The target is cellular retinoic acid-binding protein 1.

Target sequence: MPNFAGTWKMKSSENFDELLRALGVNAMLRKVAVAAASKPHVEIRQDGDQFYIKTSTTVRTTEINFQVGESFQEETVDGRKCRSLATWENENKIYCKQTLIEGEGPKTYWTRELVNDELILTFGADDVVCTRIYVRE

Starting minibinder sequence: SEEEEAIEEELEDFEEEIEEAFSELKILRALRKDPSGGSPKQQRLAKRWFKNAKKMLRKLKARYRKAMKKHGGGNGEFEKKRKEDKAEEAADQ

The two are predicted to dock like this:
């Protein structure tokens, strides 16, 4: 069983500004978001397929509780309510499809994958992919 | 001394974080109050992010004050001396 549990700090980030632009966030808000998201605090608790994930930045704190295979409500990266369904893509990777509850916008998803001792987080918006890599604290 | 150097570094780290948070808050406040500053979606984002940034800034300032009291003994002499030293450094440039 993969062990996502722990406290994680970000090592690198690619295309976060581009992801936010694809989501329609204006340039000044993108500057704030990029700066705030440079030092996220991430806590994950895992019991089998049950997950709790807390992510904190200056401008946003999210907490999600979900069971792989059962839908749950969360928000997209730009703060829109969505219905999410996480599934195991493979033994070490969770793929999560997001469907907007109201309104229209780019198709979004995320993945969380363990590779060695690193947590690889991917955010997708249509064909734009943001990759953020974390190491344990 | 090593202890004094570690204290100074800790306080500088807090000051940098506070300055960064304040800069972000200033931008968010302007975007929240200016109706020409974006679409309704962008205005809602700015409002929500402003609230969160304000909360975080309060937490950072509280931690900074606690660190200052811990090292200054609660009477403010350490903080006063530190401000005087920094003003002298700036004037020498």
């Amino acid at each position: 069983m993969p062990n996502f549990a722990g406290t994680w700090k970000m090592k690198s980030s690619e295309n976060f500004d581009e992801l936010l632009r694809a989501l329609g966030v204006n340039a000044m808000l993108r500057k704030v978001a990029v700066a705030a998201a440079s030092k996220p605090h991430v806590e994950i608790r895992q019991d089998g397929d049950q997950f709790y994930i807390k992510t904190s930045t200056t401008v946003r704190t999210t907490e999600i509780n979900f069971q792989v295979g059962e839908s749950f409500q969360e928000e997209t990266v730009d703060g829109r309510k969505c219905r999410s369904l996480a599934t195991w893509e493979n033994e070490n990777k969770i793929y999560c499809k997001q469907t907007l509850i109201e309104g229209e916008g780019p198709k979004t998803y995320w993945t969380r994958e363990l590779v060695n001792d690193e947590l690889i987080l991917t955010f997708g918006a249509d064909d734009v992919v943001c990759t953020r890599i974390y190491v344990r604290e | 001394s090593e202890e004094e150097e570690a204290i100074e570094e800790e306080l500088e780290d807090f000051e940098e974080e506070i300055e960064e948070a304040f800069s972000e808050l200033k931008i968010l406040r302007a975007l929240r109050k200016d109706p020409s500053g974006g679409s309704p979606k962008q205005q809602r984002l700015a409002k929500r992010w402003f609230k969160n940034a304000k909360k975080m800034l309060r937490k950072l300032k509280a931690r900074y004050r606690k660190a200052m009291k811990k090292h200054g003994g609660g009477n403010g002499e350490f903080e006063k001396k530190r401000k005087e030293d920094k003003a002298e450094e700036a004037a020498d440039q």

All structures and binding outcomes described here are computed predictions, and none has been checked by experiment.

Applied to the starting binder, W49Q is predicted to be detrimental to binding. Trp49, in the binder's second helix, rests against target Leu29, Ala33 and Val59, whereas the glutamine variant cannot be placed reliably on the target. A smaller, polar amide is probably a poor match for this nonpolar patch. The starting design remains the incumbent, the best design so far.

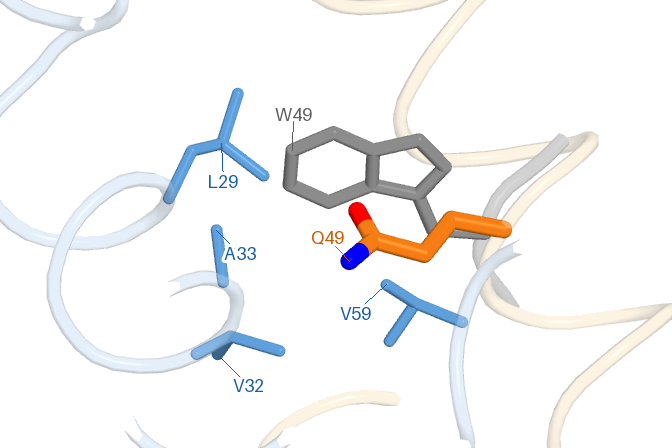
W49Q laid onto the earlier design's pose, with the old side chain gray, the new one orange, and target Leu29, Val32, Ala33 and Val59 blue. Dashes in these pictures mark polar contacts in a single prediction; the discussion ignores those that don't recur across predictions.

The thing to know about W49V is that it weakens the predicted interaction. This variant also lacks a dependable binding geometry. Valine is nonpolar but short, which suggests that hydrophobicity alone is not enough to replace an indole ring spanning target Leu29, Ala33 and Val59. The binder keeps Trp49.

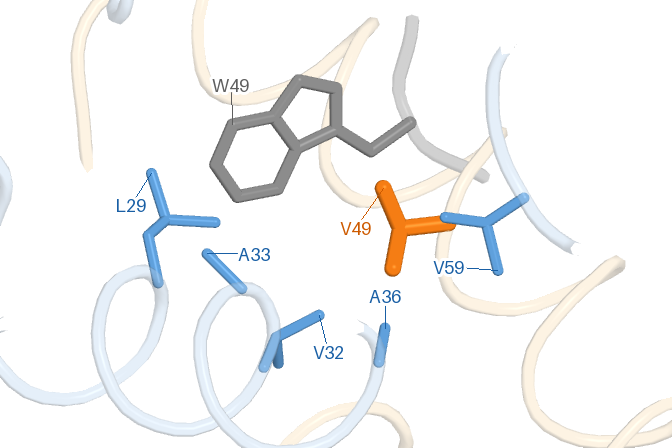
W49V with target Leu29, Val32, Ala33, Ala36 and Val59.

L45M likely leaves complex formation about as favorable as before. Leu45, in the binder's second helix, only grazes target Leu29 and Asp78. Methionine settles against Asp78, and binder Arg48 no longer lies near the similarly charged target Arg60. Neither change yields a clear advantage, perhaps because a nonpolar side chain gains little beside an aspartate, and the edit is not kept.

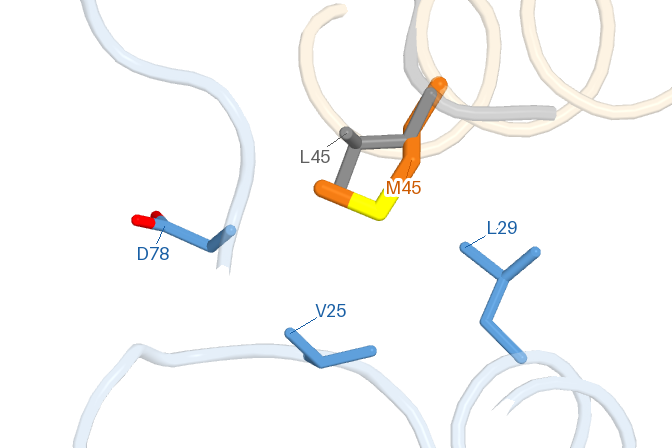
L45M with target Val25, Leu29 and Asp78.

L28Y in the binder is expected to lower affinity for the target. Leu28, in the first helix, lies against target Val32, and with tyrosine there the complex has no well-defined arrangement. The larger ring and its hydroxyl may be hard to accommodate against this nonpolar face of the target helix. The incumbent stands.

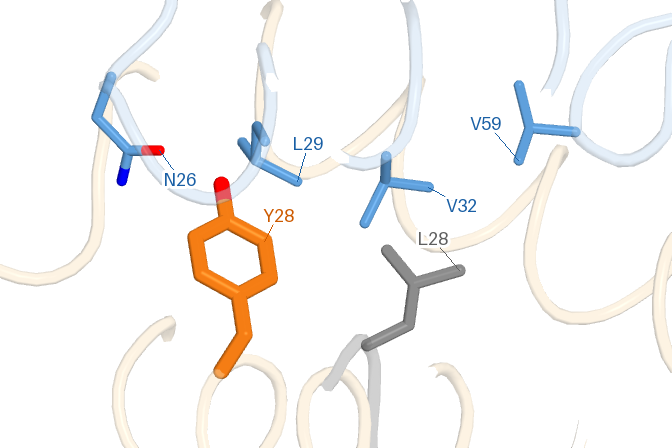
L28Y laid onto the earlier design's pose, with target Asn26, Leu29, Val32 and Val59.

Applied to this binder, Q42K is predicted to harm binding. Gln42, in the second helix, hydrogen-bonds to target Asn26 and the backbone of Gly24 while lying against Asn26 and Leu29. The lysine variant gives no trustworthy model of the complex. An amide can both donate and accept hydrogen bonds, so it plausibly suits this target loop better than a longer, charged donor. Gln42 stays.

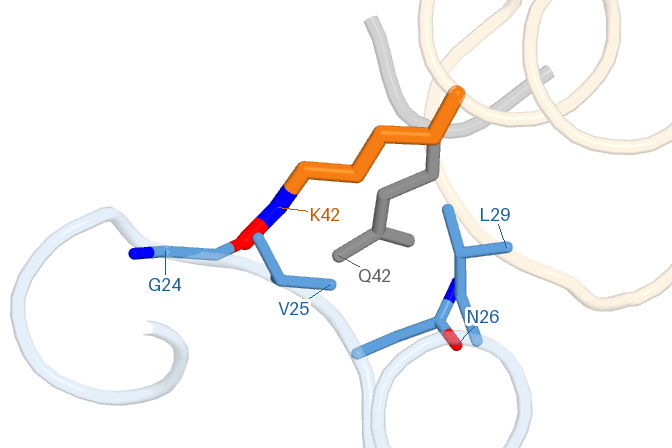
Q42K with target Gly24, Val25, Asn26 and Leu29.

The thing to know about E20I is that it greatly strengthens the modelled interaction. Glu20, in the binder's first helix, makes no lasting contact, whereas isoleucine sits against target Ala35. Binder Asp13 and Glu17 also come to touch target Lys39, with Asp13 forming a salt bridge. Replacing a carboxylate with a compact hydrocarbon appears to seat this stretch of helix on the target. The variant becomes the incumbent.

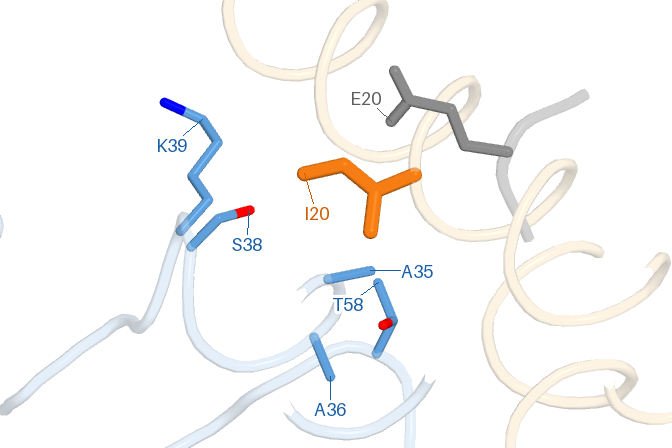
E20I with target Ala35, Ala36, Ser38, Lys39 and Thr58.

A53G likely disfavors complex formation, and by a wide margin. Ala53, in the binder's second helix, brushes target Thr58 and Val59, and glycine retains only the faint Thr58 contact. Farther away, binder Asp13 loses its packing against target Lys39, and Glu17 its hydrogen bond and packing with target His41. Glycine may loosen the helix and leave a small gap. The edit is dropped.

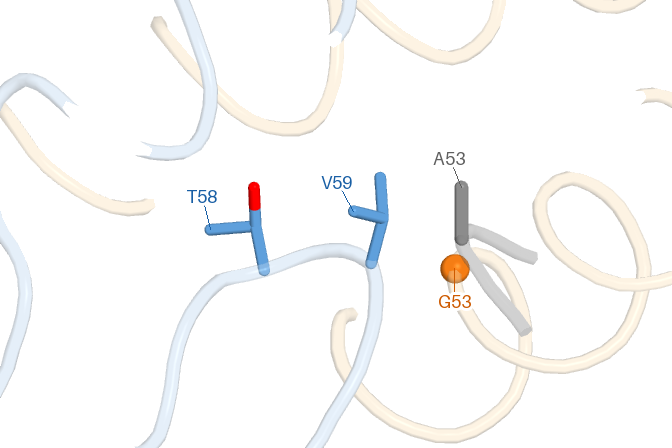
A53G with target Thr58 and Val59.

A53K in the binder is expected to lower affinity sharply. Where alanine just reaches target Thr58 and Val59, lysine leaves the binder's placement uncertain, possibly because a long, charged chain has no room there. Taken with the glycine variant, this suggests a site suited to a small, helix-favoring residue. The incumbent still carries E20I alone.

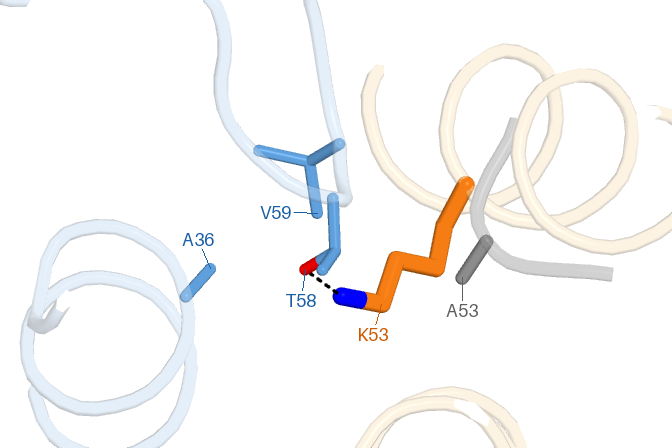
A53K with target Ala36, Thr58 and Val59.

Applied to the incumbent, F22R is predicted to be beneficial for binding. Neither phenylalanine nor arginine at this first-helix position touches the target consistently, so the contacts do not explain the gain. An effect on the binder's own fold or surface charge is possible but unproven. F22R is carried forward alongside E20I.

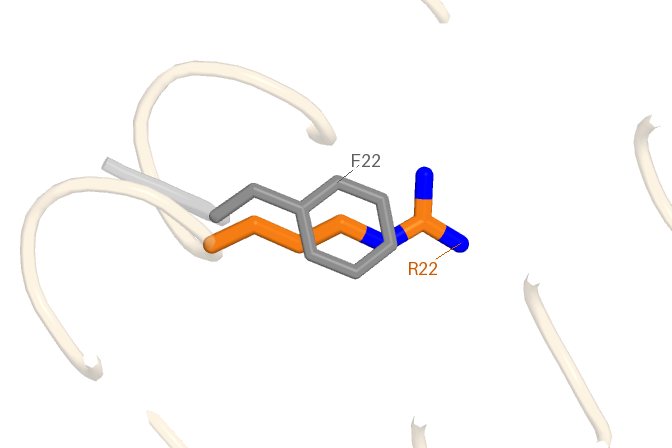
F22R, with no target residue close enough to be drawn.

The thing to know about I20W is that it greatly weakens the computed interaction. In the incumbent, Ile20 touches target Ala35 and Thr58. Tryptophan keeps only Ala35, and binder Asp13 and Glu17 lose their contacts with target Lys39, including the Asp13 salt bridge. The bulky ring probably holds the helix away from the target, implying that size matters here as well as hydrophobicity. Ile20 is retained.

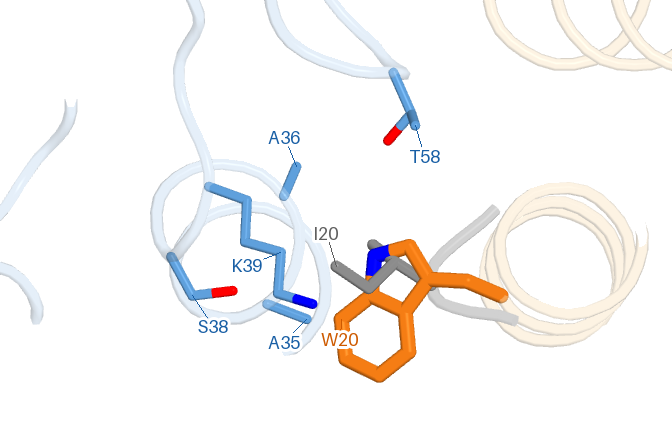
I20W with target Ala35, Ala36, Ser38, Lys39 and Thr58.

W49M likely disfavors complex formation strongly. Methionine reaches the same target residues as tryptophan, namely Leu29, Val32, Ala33 and Val59, and binder Ala46 gains a contact with Leu29. However, binder Asp13 stops packing against target Lys39, and Glu17 parts from target His41. A flexible chain may cover the patch without orienting the binder as the broad, rigid indole does. The incumbent is unchanged.

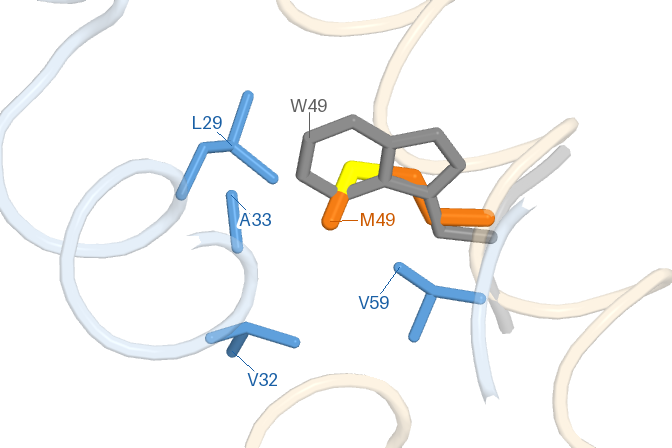
W49M with target Leu29, Val32, Ala33 and Val59.

K41N in the binder is expected to leave affinity essentially intact. Lys41, early in the second helix, forms a salt bridge with target Asp78 but also sits near the positive Arg80. Asparagine instead hydrogen-bonds to the Asp78 backbone. Giving up both an attraction and a repulsion for a neutral hydrogen bond seems to be an even trade, and the incumbent keeps Lys41.

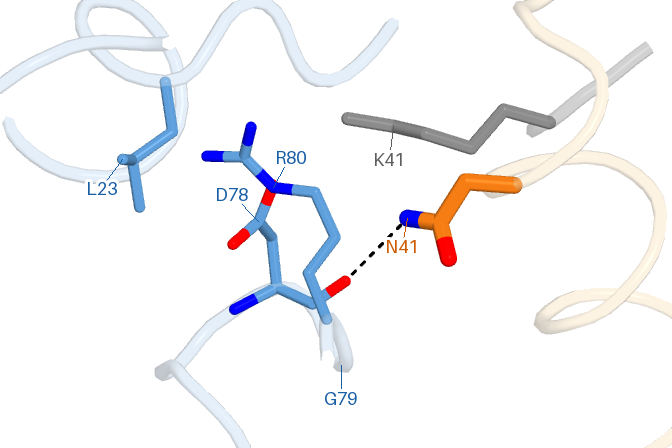
K41N with target Leu23, Asp78, Gly79 and Arg80.

Applied to this binder, G38L is predicted to benefit binding. Gly38, in the loop between the first two helices, scarcely reaches target Asn26. Leucine lies against both Asn26 and Leu29, and the backbone of binder Gly37 gains a hydrogen bond to Asn26. Binder Lys41 meanwhile loses its salt bridge to target Asp78 and its proximity to Arg80. The leucine probably helps by extending the nonpolar interface into the loop, and it joins the incumbent.

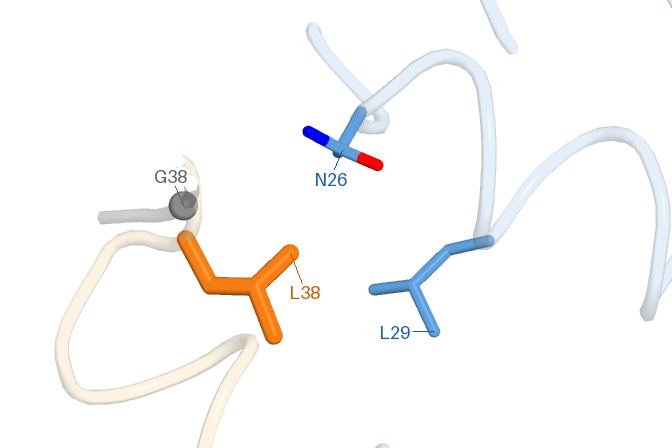
G38L with target Asn26 and Leu29.

The thing to know about F14L is that it leaves the predicted interaction much as it is. This position in the binder's first helix has no persistent target contact with either side chain. Exchanging one hydrophobic residue for another outside the interface appears to be tolerated, but the edit is not adopted.

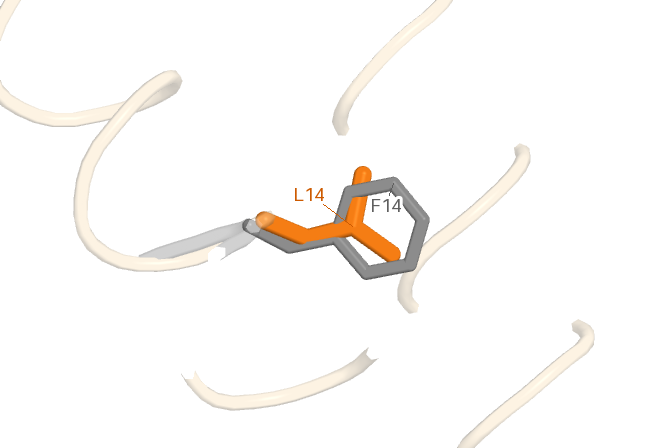
F14L, with no target residue near enough to be shown.

L28I likely leaves complex formation largely unaffected. Isoleucine rests on target Val32 just as leucine does. Set beside the tyrosine variant, this suggests that the site accepts a medium-sized aliphatic side chain with either branching pattern. The incumbent retains Leu28.

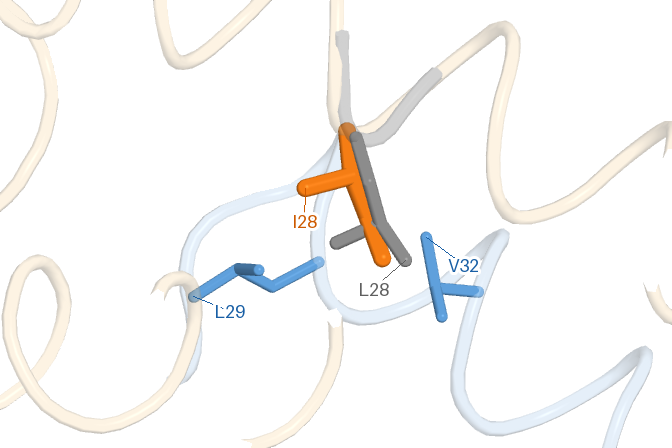
L28I with target Leu29 and Val32.

R82D in the binder is expected to raise affinity for the target. The position lies in the third helix, where neither arginine nor aspartate holds a stable contact with the target. The charge reversal might act through the binder's fold or long-range electrostatics, but the contacts offer no explanation. This variant becomes the incumbent.

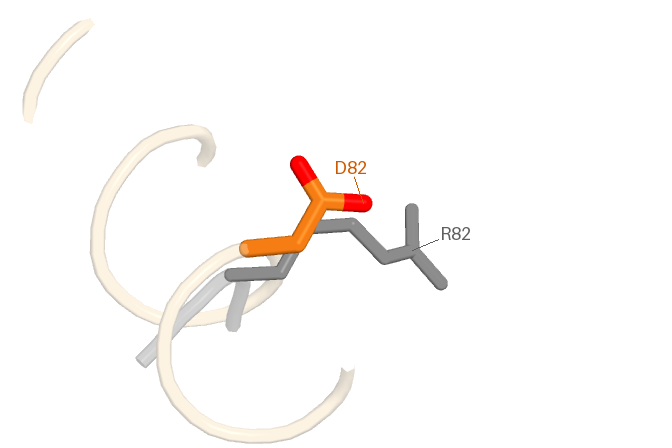
R82D, with no target residue close enough to be drawn.

The best design overall carries E20I, F22R, G38L and R82D. It is predicted to bind far better than the starting design, and its interface is modelled with confidence.

Final sequence: SEEEEAIEEELEDFEEEIEIARSELKILRALRKDPSGLSPKQQRLAKRWFKNAKKMLRKLKARYRKAMKKHGGGNGEFEKKDKEDKAEEAADQ

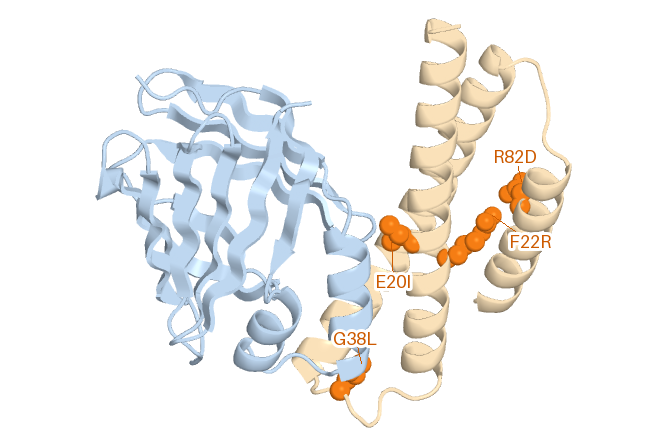
The whole final complex, with the target pale blue, the binder pale orange, and the side chains that differ from the start as orange spheres.

The predictions favor a binder that covers the target's nonpolar helical surface, from Met28 to Ala36, together with the loop residues Thr58 and Val59. On the binder, position 49 does best with tryptophan, position 20 with a compact hydrophobe such as isoleucine, position 28 with leucine or isoleucine, and position 53 with alanine. Leucine at position 38 extends the coverage to target Asn26. Binder Ile27 and Leu31 against target Met28, Asn52 against Val59, and Met56 against Thr58 add to this surface in the final model, although no variant tests them.

Polar contacts complete the predicted interface. Binder Gln42 hydrogen-bonds to the backbone of target Gly24 and is preferred over lysine. Binder Asp13 and Glu16 form salt bridges with target Lys39, while binder Glu17 and Glu24 hydrogen-bond to target His41 and Thr58, respectively, though none of these acidic residues is tested directly. Binder Lys41 again pairs with target Asp78 in the final model, but asparagine serves about as well where tried. Away from the interface, Arg22 and Asp82 are favored in the binder for reasons that remain unclear.

The predictions argue against shrinking binder Trp49, even when its contacts survive, and against glutamate or tryptophan at position 20, tyrosine at 28, lysine at 42, and glycine or lysine at 53. Across the nonpolar part of this site, they favor side chains that match the available space as well as its chemistry.